# Shaping a minibinder against ribosomal protein L30

The surface that this binder covers on L30, a protein of the bacterial 50S ribosomal subunit, spans a helix, neighbouring strands and the loop at the start of the chain. It mixes nonpolar side chains, including a tryptophan, with several arginines. The binder has 77 residues and lays two helices across it.

Target sequence: MKEGLKVKVRQIRSAAGRMKQVGATLSALGLGRIGREREHVINAPIWGMLRRVRHLIRVTESQSAAEN

Starting binder: SEEEEVARASEEVDDKAAIALTALQEKPSVSDDQMRRLIVELFSLWEEVDEAPSLKALKKAHRRLMRFYGKLLRLLQ

Co-folded model of the target and the binder:
Amino acid sequence: MKEGLKVKVRQIRSAAGRMKQVGATLSALGLGRIGREREHVINAPIWGMLRRVRHLIRVTESQSAAEN
Amino acid sequence: SEEEEVARASEEVDDKAAIALTALQEKPSVSDDQMRRLIVELFSLWEEVDEAPSLKALKKAHRRLMRFYGKLLRLLQ
Repeated sequence: MKEGLKVKVRQIRSAAGRMKQVGATLSALGLGRIGREREHVINAPIWGMLRRVRHLIRVTESQSAAEN
Repeated sequence: SEEEEVARASEEVDDKAAIALTALQEKPSVSDDQMRRLIVELFSLWEEVDEAPSLKALKKAHRRLMRFYGKLLRLLQ
């Protein structure tokens, strides 16, 4: 809610077979299951988390449609 | 293999691009809207590399990622 730099983050792949750190990062992002989607305001900590799990998520613009 | 080498090189550029984007968040000359577009573009390029169906496609995606990184460096100046 602080910054206007908001994106949608959707988990598209399982964390199975990945390092434990990856699963923890997904949980911190409010994910953890394929298909789960969250909006995040990008800042340095959030950005670091997104790149850490980049192979498991898809990031899109949050203002692209009225739908989720 | 050559495919593995290109993928690894792409991940190195990946890290550098992510650091550059992080630094751009602190620049007042980059608007929130521009920053959002850059982030989405980077993830699109990462997906292109990740889903490349051949070595040829992988090399093309890697070059696009390299060019994007160059754009980020220019914005940081």

All structures and binding outcomes here are computed predictions, and none has been measured in an experiment.

At the start, helix 1 of the binder sets A18 against target R51, and L21 and T22 against target W47. From helix 2, M35, I39, V40 and F43 meet a largely nonpolar patch, while E47, D50 and E51 pair with target arginines. Each design is compared with the parent, the best design so far, and its replacements carry forward only if it improves on that parent.

## Either side of the binder's connecting loop

Introduce Q25→R and what you get is no real shift in predicted binding. Near the end of helix 1, the glutamine only grazes target I42, N43 and A44. The arginine rests against target N43, and binder D32 gains contact with target L5, but the new charge finds no salt-bridge partner. The parent keeps Q25.

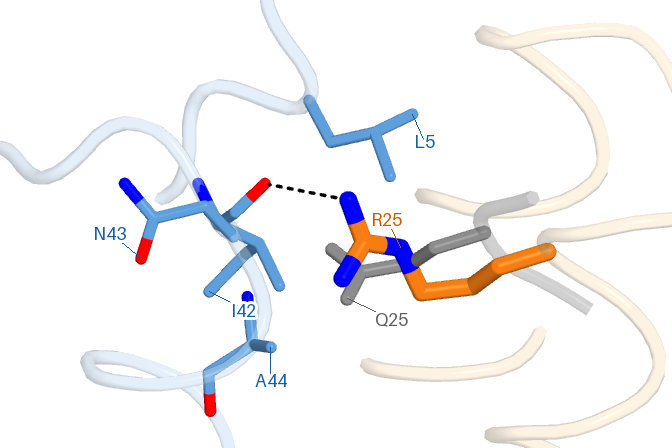
Q25→R beside target L5, I42, N43 and A44, with the old side chain gray, the new one orange and target residues blue. Only one of the repeated predictions is pictured each time, with dashes for its possible hydrogen bonds; some don't hold up in repeat predictions, and the text doesn't count them.

Our model suggests that D32→V enhances recognition of the target. The aspartate, early in helix 2, hardly reaches target L5, whereas valine sits against both L5 and K2. The binder's loop also forms backbone hydrogen bonds from K27 and V30 to target K2, although binder E51 loses its salt bridge to target R58. A nonpolar side chain probably suits the leucine and the lysine's hydrocarbon stem better than a carboxylate does. This design becomes the parent.

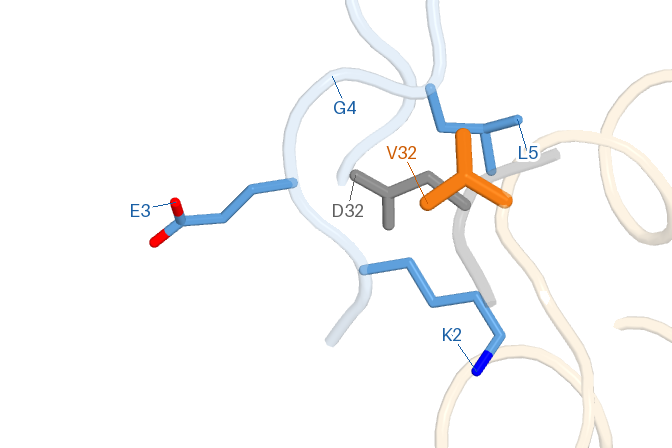
D32→V beside target K2, E3, G4 and L5.

## The face of helix 1

With A18→E in place, the target is predicted to be engaged less well than by the parent. Alanine lies against target R51, and glutamate keeps that contact while adding a salt bridge, so the contacts do not explain the decline. One possibility is that stripping water from the carboxylate costs more than the pairing returns. A18 stays.

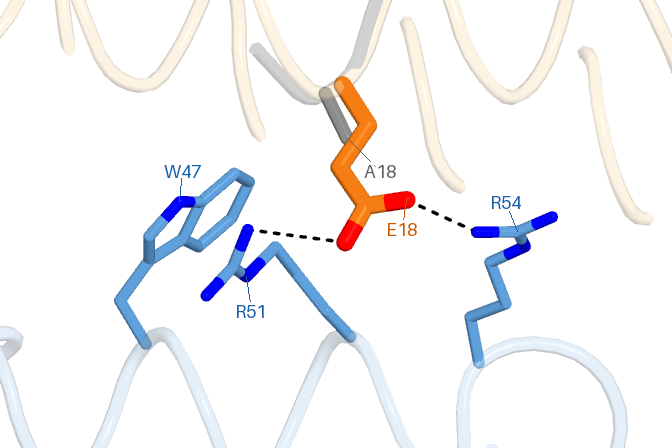
A18→E beside target W47, R51 and R54.

Change: D14→M together with Q25→M. Expected effect on the binder's hold on the target: tighter. Both original residues make only glancing contact. M14 now lies along target R54, M25 settles against target I42 and W47, and binder E11 gains a salt bridge to R54. Flexible, nonpolar methionine plausibly fits both an arginine's stem and a hydrophobic patch, but neither replacement can be credited separately. Both pass into the new parent.

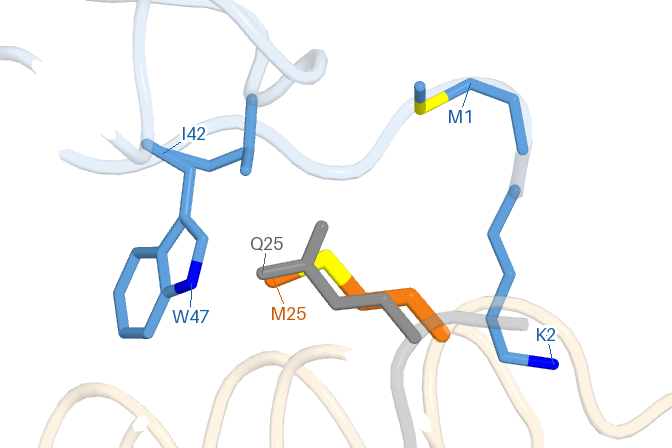
Q25→M beside target M1, K2, I42 and W47.

## The nonpolar patch around target W47

Seemingly, the variant with E11→I and F43→V has a far lower predicted affinity than the parent. In the parent, E11 on helix 1 forms a salt bridge with target R54 and a hydrogen bond with target H55, while F43 on helix 2 nestles among target W47, L50, R54, I57 and V59. The variant cannot be placed reliably on the target, so its contacts are unknown. Shrinking the ring may leave a cavity, and isoleucine cannot make glutamate's polar bonds, but the two effects cannot be separated. Neither replacement is kept.

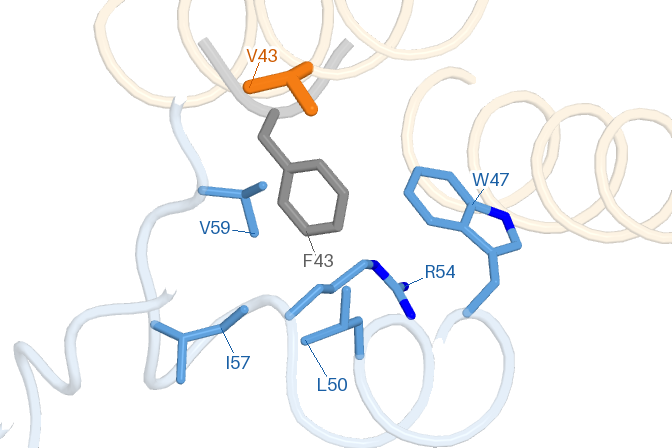
F43→V beside target W47, L50, R54, I57 and V59.

Introduce I39→K and the result is a steep decline in predicted binding. The isoleucine, on helix 2, fits against target L5, I42 and W47. With lysine there, the model finds no trustworthy arrangement of the complex. A likely reason is that these nonpolar neighbours offer a charged group nothing in exchange for its water. The parent is unchanged.

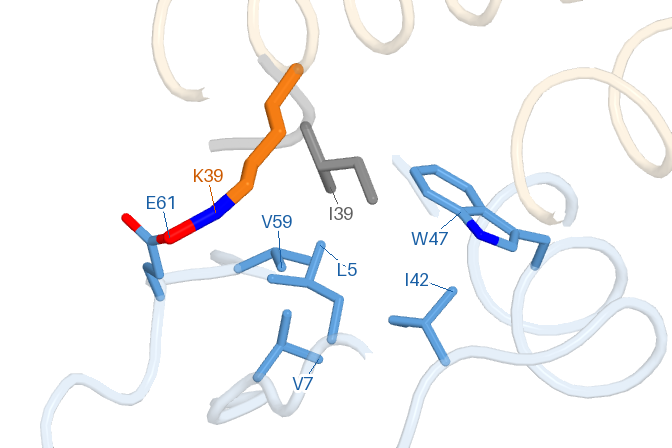
I39→K beside target L5, V7, I42, W47, V59 and E61.

Our model suggests that I39→H greatly hinders recognition of the target. Histidine still touches target I42 and W47, but no longer L5. Binder A18 gains contact with target W47 while M25 loses it, and the loop's backbone hydrogen bonds to target K2 disappear. Together with the lysine result, this suggests that the site prefers an aliphatic side chain to a polar one. I39 is retained.

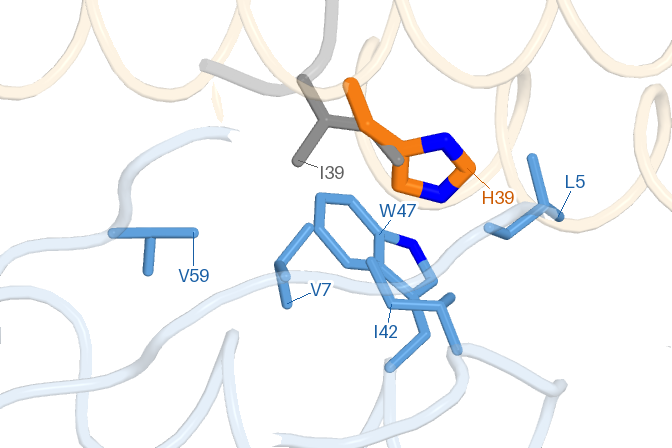
I39→H beside target L5, V7, I42, W47 and V59.

With V40→S in place, the modelled binder engages the target less well than the parent does. Valine, on helix 2, covers target T60 and E61, but serine reaches only E61. At target W47, packing from binder A18 appears and that from T22 is lost. The smaller, more polar side chain probably covers the end of the target's strand less effectively, and V40 stays.

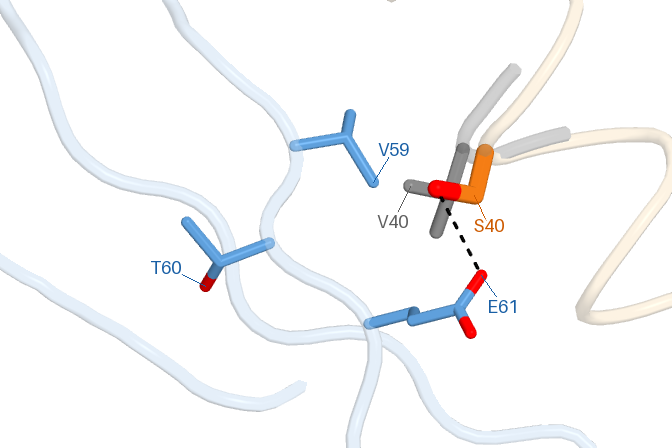
V40→S beside target V59, T60 and E61.

Change: M25→W together with V40→H. Computed effect on the binder's hold: much looser. The tryptophan gives up methionine's contact with target W47, spreads over target K2, L5, I42 and N43, and makes a backbone hydrogen bond to K2. The histidine adds target V59 to valine's contacts. Elsewhere, binder D50 and E51 gain salt bridges to target R58, while binder R36 loses its hydrogen bonds to the backbone of target G4 and K6. Either bulky ring may shift the binder out of its seat, so added contacts need not mean a better fit. The pair is dropped.

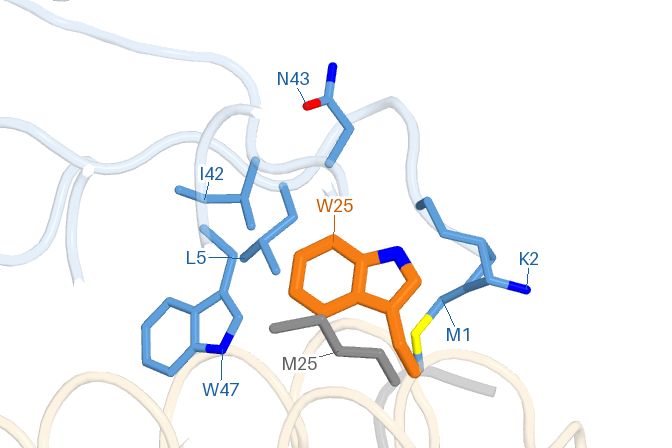
M25→W beside target M1, K2, L5, I42, N43 and W47.

The L21→G variant's predicted affinity appears about the same as the parent's. Leucine, on helix 1, leans on target W47. Glycine makes no lasting contact, and neighbouring binder T22 also stops packing against that ring. These contacts seem to contribute little, but removing them gains nothing, so L21 remains.

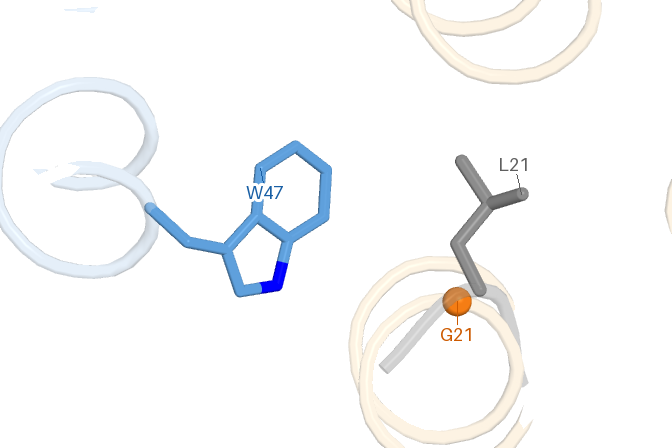
L21→G beside target W47.

## Around target R54, H55 and R13

Introduce W46→V and what you get is a large improvement in predicted binding. Despite its size, the tryptophan on helix 2 only brushes target R54, while valine fits against both R54 and H55. Binder M14 gains contact with target H55, M25 with target M1, and V40 with target V59, although T22 loses its packing against target W47. Gains so widely spread suggest that removing the bulky ring lets both helices seat more closely. This design becomes the parent.

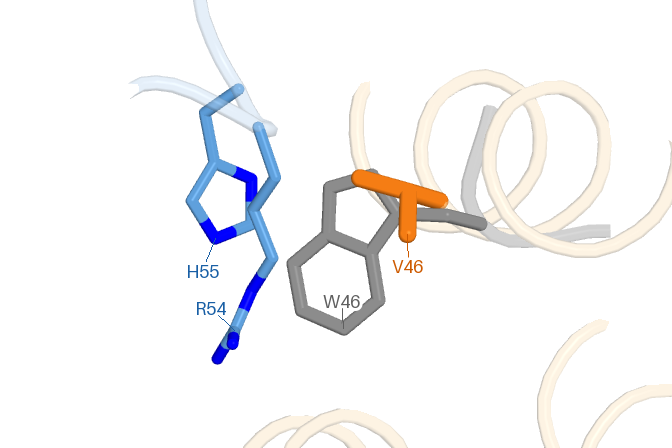
W46→V beside target R54 and H55.

Our model suggests that L42→K has little effect on recognition of the target. This helix 2 leucine scarcely meets target W47, and the lysine brings a positive charge near target R54. Like charges repel, but a flexible side chain at the margin of an interface can probably keep its tip in water. The parent keeps L42.

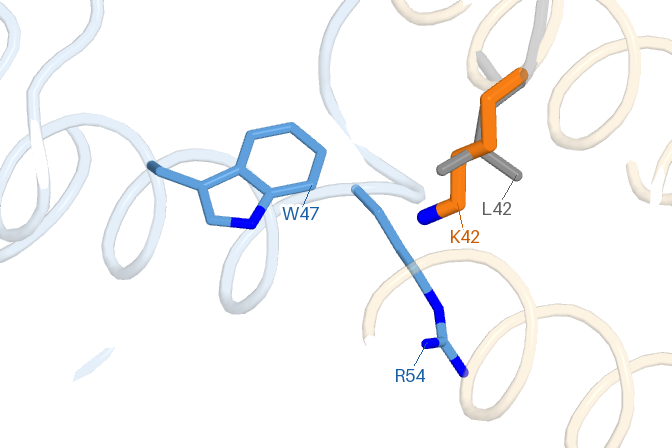
L42→K beside target W47 and R54.

With V30→I and D50→V in place, the target is expected to be engaged about as well as by the parent. In the binder's loop, isoleucine loses valine's packing and backbone hydrogen bond with target K2. On helix 2, V50 still touches target R13 and H55, but lacks aspartate's salt bridge to the first and hydrogen bond to the second. These bonds appear dispensable, unless the replacements offset one another. Neither is carried forward.

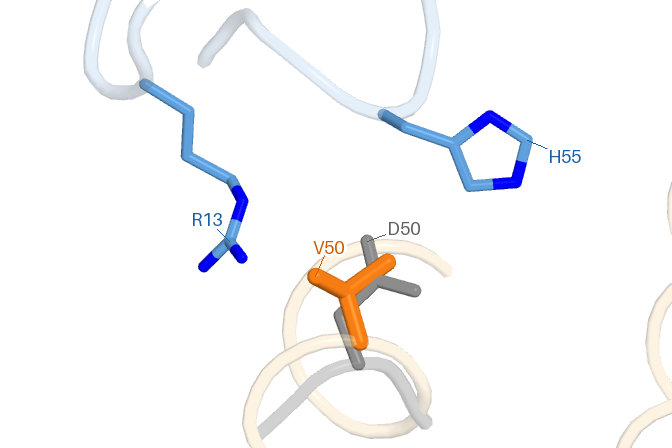
D50→V beside target R13 and H55.

Change: R36→Q together with D50→K, both on helix 2. Predicted effect on the binder's hold: neither tighter nor looser. Glutamine preserves arginine's contact with target E61 and its hydrogen bond to the backbone of target K6, but loses the one to G4. Lysine stays against target R13, gives up the salt bridge and the contact with target H55, and sits near the like charges of target R13 and R18. Tolerance of a reversed charge suggests that water screens this edge. The parent stands.

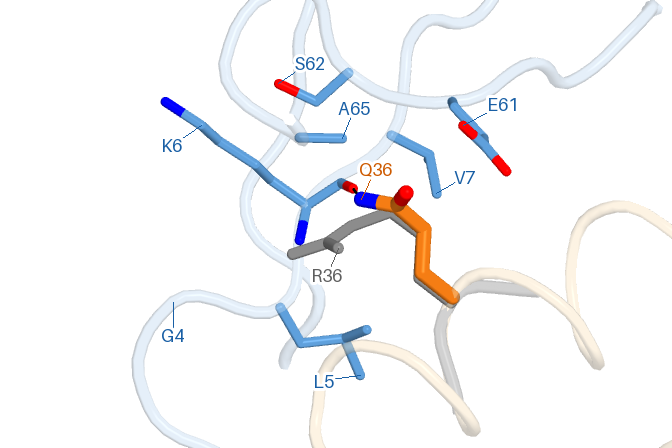
R36→Q beside target G4, L5, K6, V7, E61, S62 and A65.

## The periphery and the centre

Seemingly, the A9→K variant matches the parent in computed affinity. Neither alanine nor lysine makes a persistent target contact from this position on helix 1, which probably explains the indifference. A9 is kept.

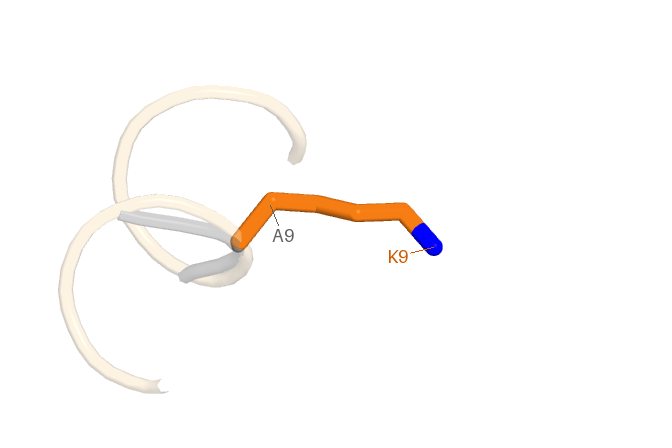
A9→K, with no target residue near enough to be drawn.

Introduce F43→Y and predicted binding stays about level. Tyrosine keeps the ring's contacts with target W47, L50, R54, I57 and V59, and adds hydrogen bonds to the backbone of target L50 and R51. The shared aromatic ring probably does the work, with the new bonds merely repaying the cost of burying a hydroxyl group. F43 remains.

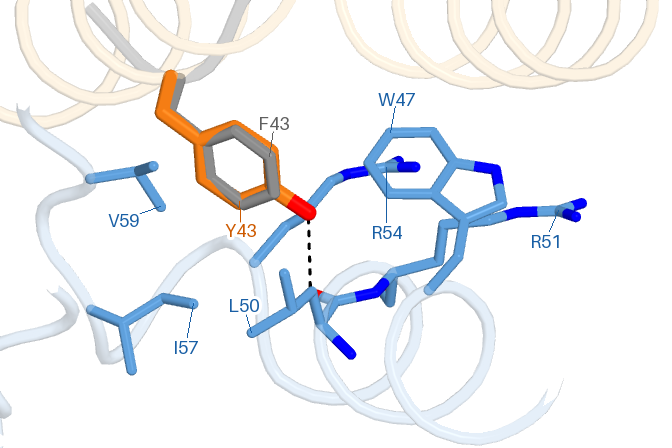
F43→Y beside target W47, L50, R51, R54, I57 and V59.

Our model suggests that P28→E leaves recognition of the target essentially unchanged. From the binder's loop, proline and glutamate alike only skim target K2, and the opposite charges form no salt bridge. The replacement is not adopted.

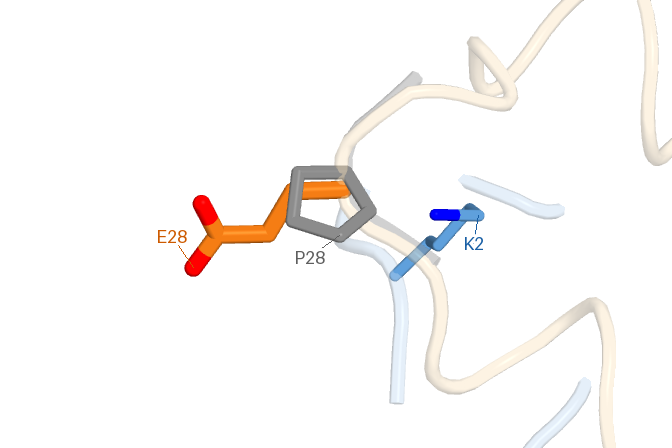
P28→E beside target K2.

## What the L30 surface asks of a binder

The best design of the series carries D14→M, Q25→M, D32→V and W46→V. It is predicted to bind far better than the starting binder, and its interface is modelled with confidence.

Final binder: SEEEEVARASEEVMDKAAIALTALMEKPSVSVDQMRRLIVELFSLVEEVDEAPSLKALKKAHRRLMRFYGKLLRLLQ

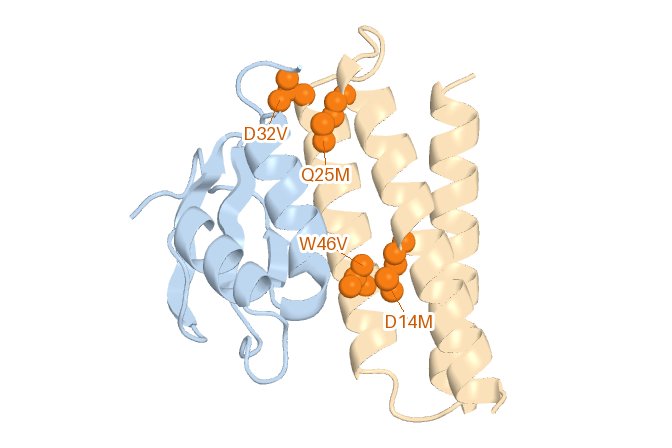
The whole final complex, with the target pale blue, the binder pale orange and the side chains that differ from the start as orange spheres.

The predictions favor a nonpolar centre on helix 2. Binder position 39 suits an aliphatic side chain against target L5, I42 and W47, and position 40 suits a valine over target V59 and T60. At position 43, either phenylalanine or tyrosine fills the space between the target's helix and strand. Compact valines flank this centre, at position 32 against target K2 and L5 and at position 46 against target R54 and H55. On helix 1, methionines at 14 and 25 are favored as a pair, and alanine is preferred to glutamate at 18.

The predictions disfavor polar or charged residues at binder position 39, serine at 40, tryptophan at 46, bulky rings at 25 and 40 together, and the combined loss of E11 and the ring at 43. They tolerate the replacements tried at 9, 21, 28, 30, 36, 42 and 50. Although this surface is rich in arginine, predicted binding responds less to added salt bridges than to nonpolar side chains whose size matches the space available.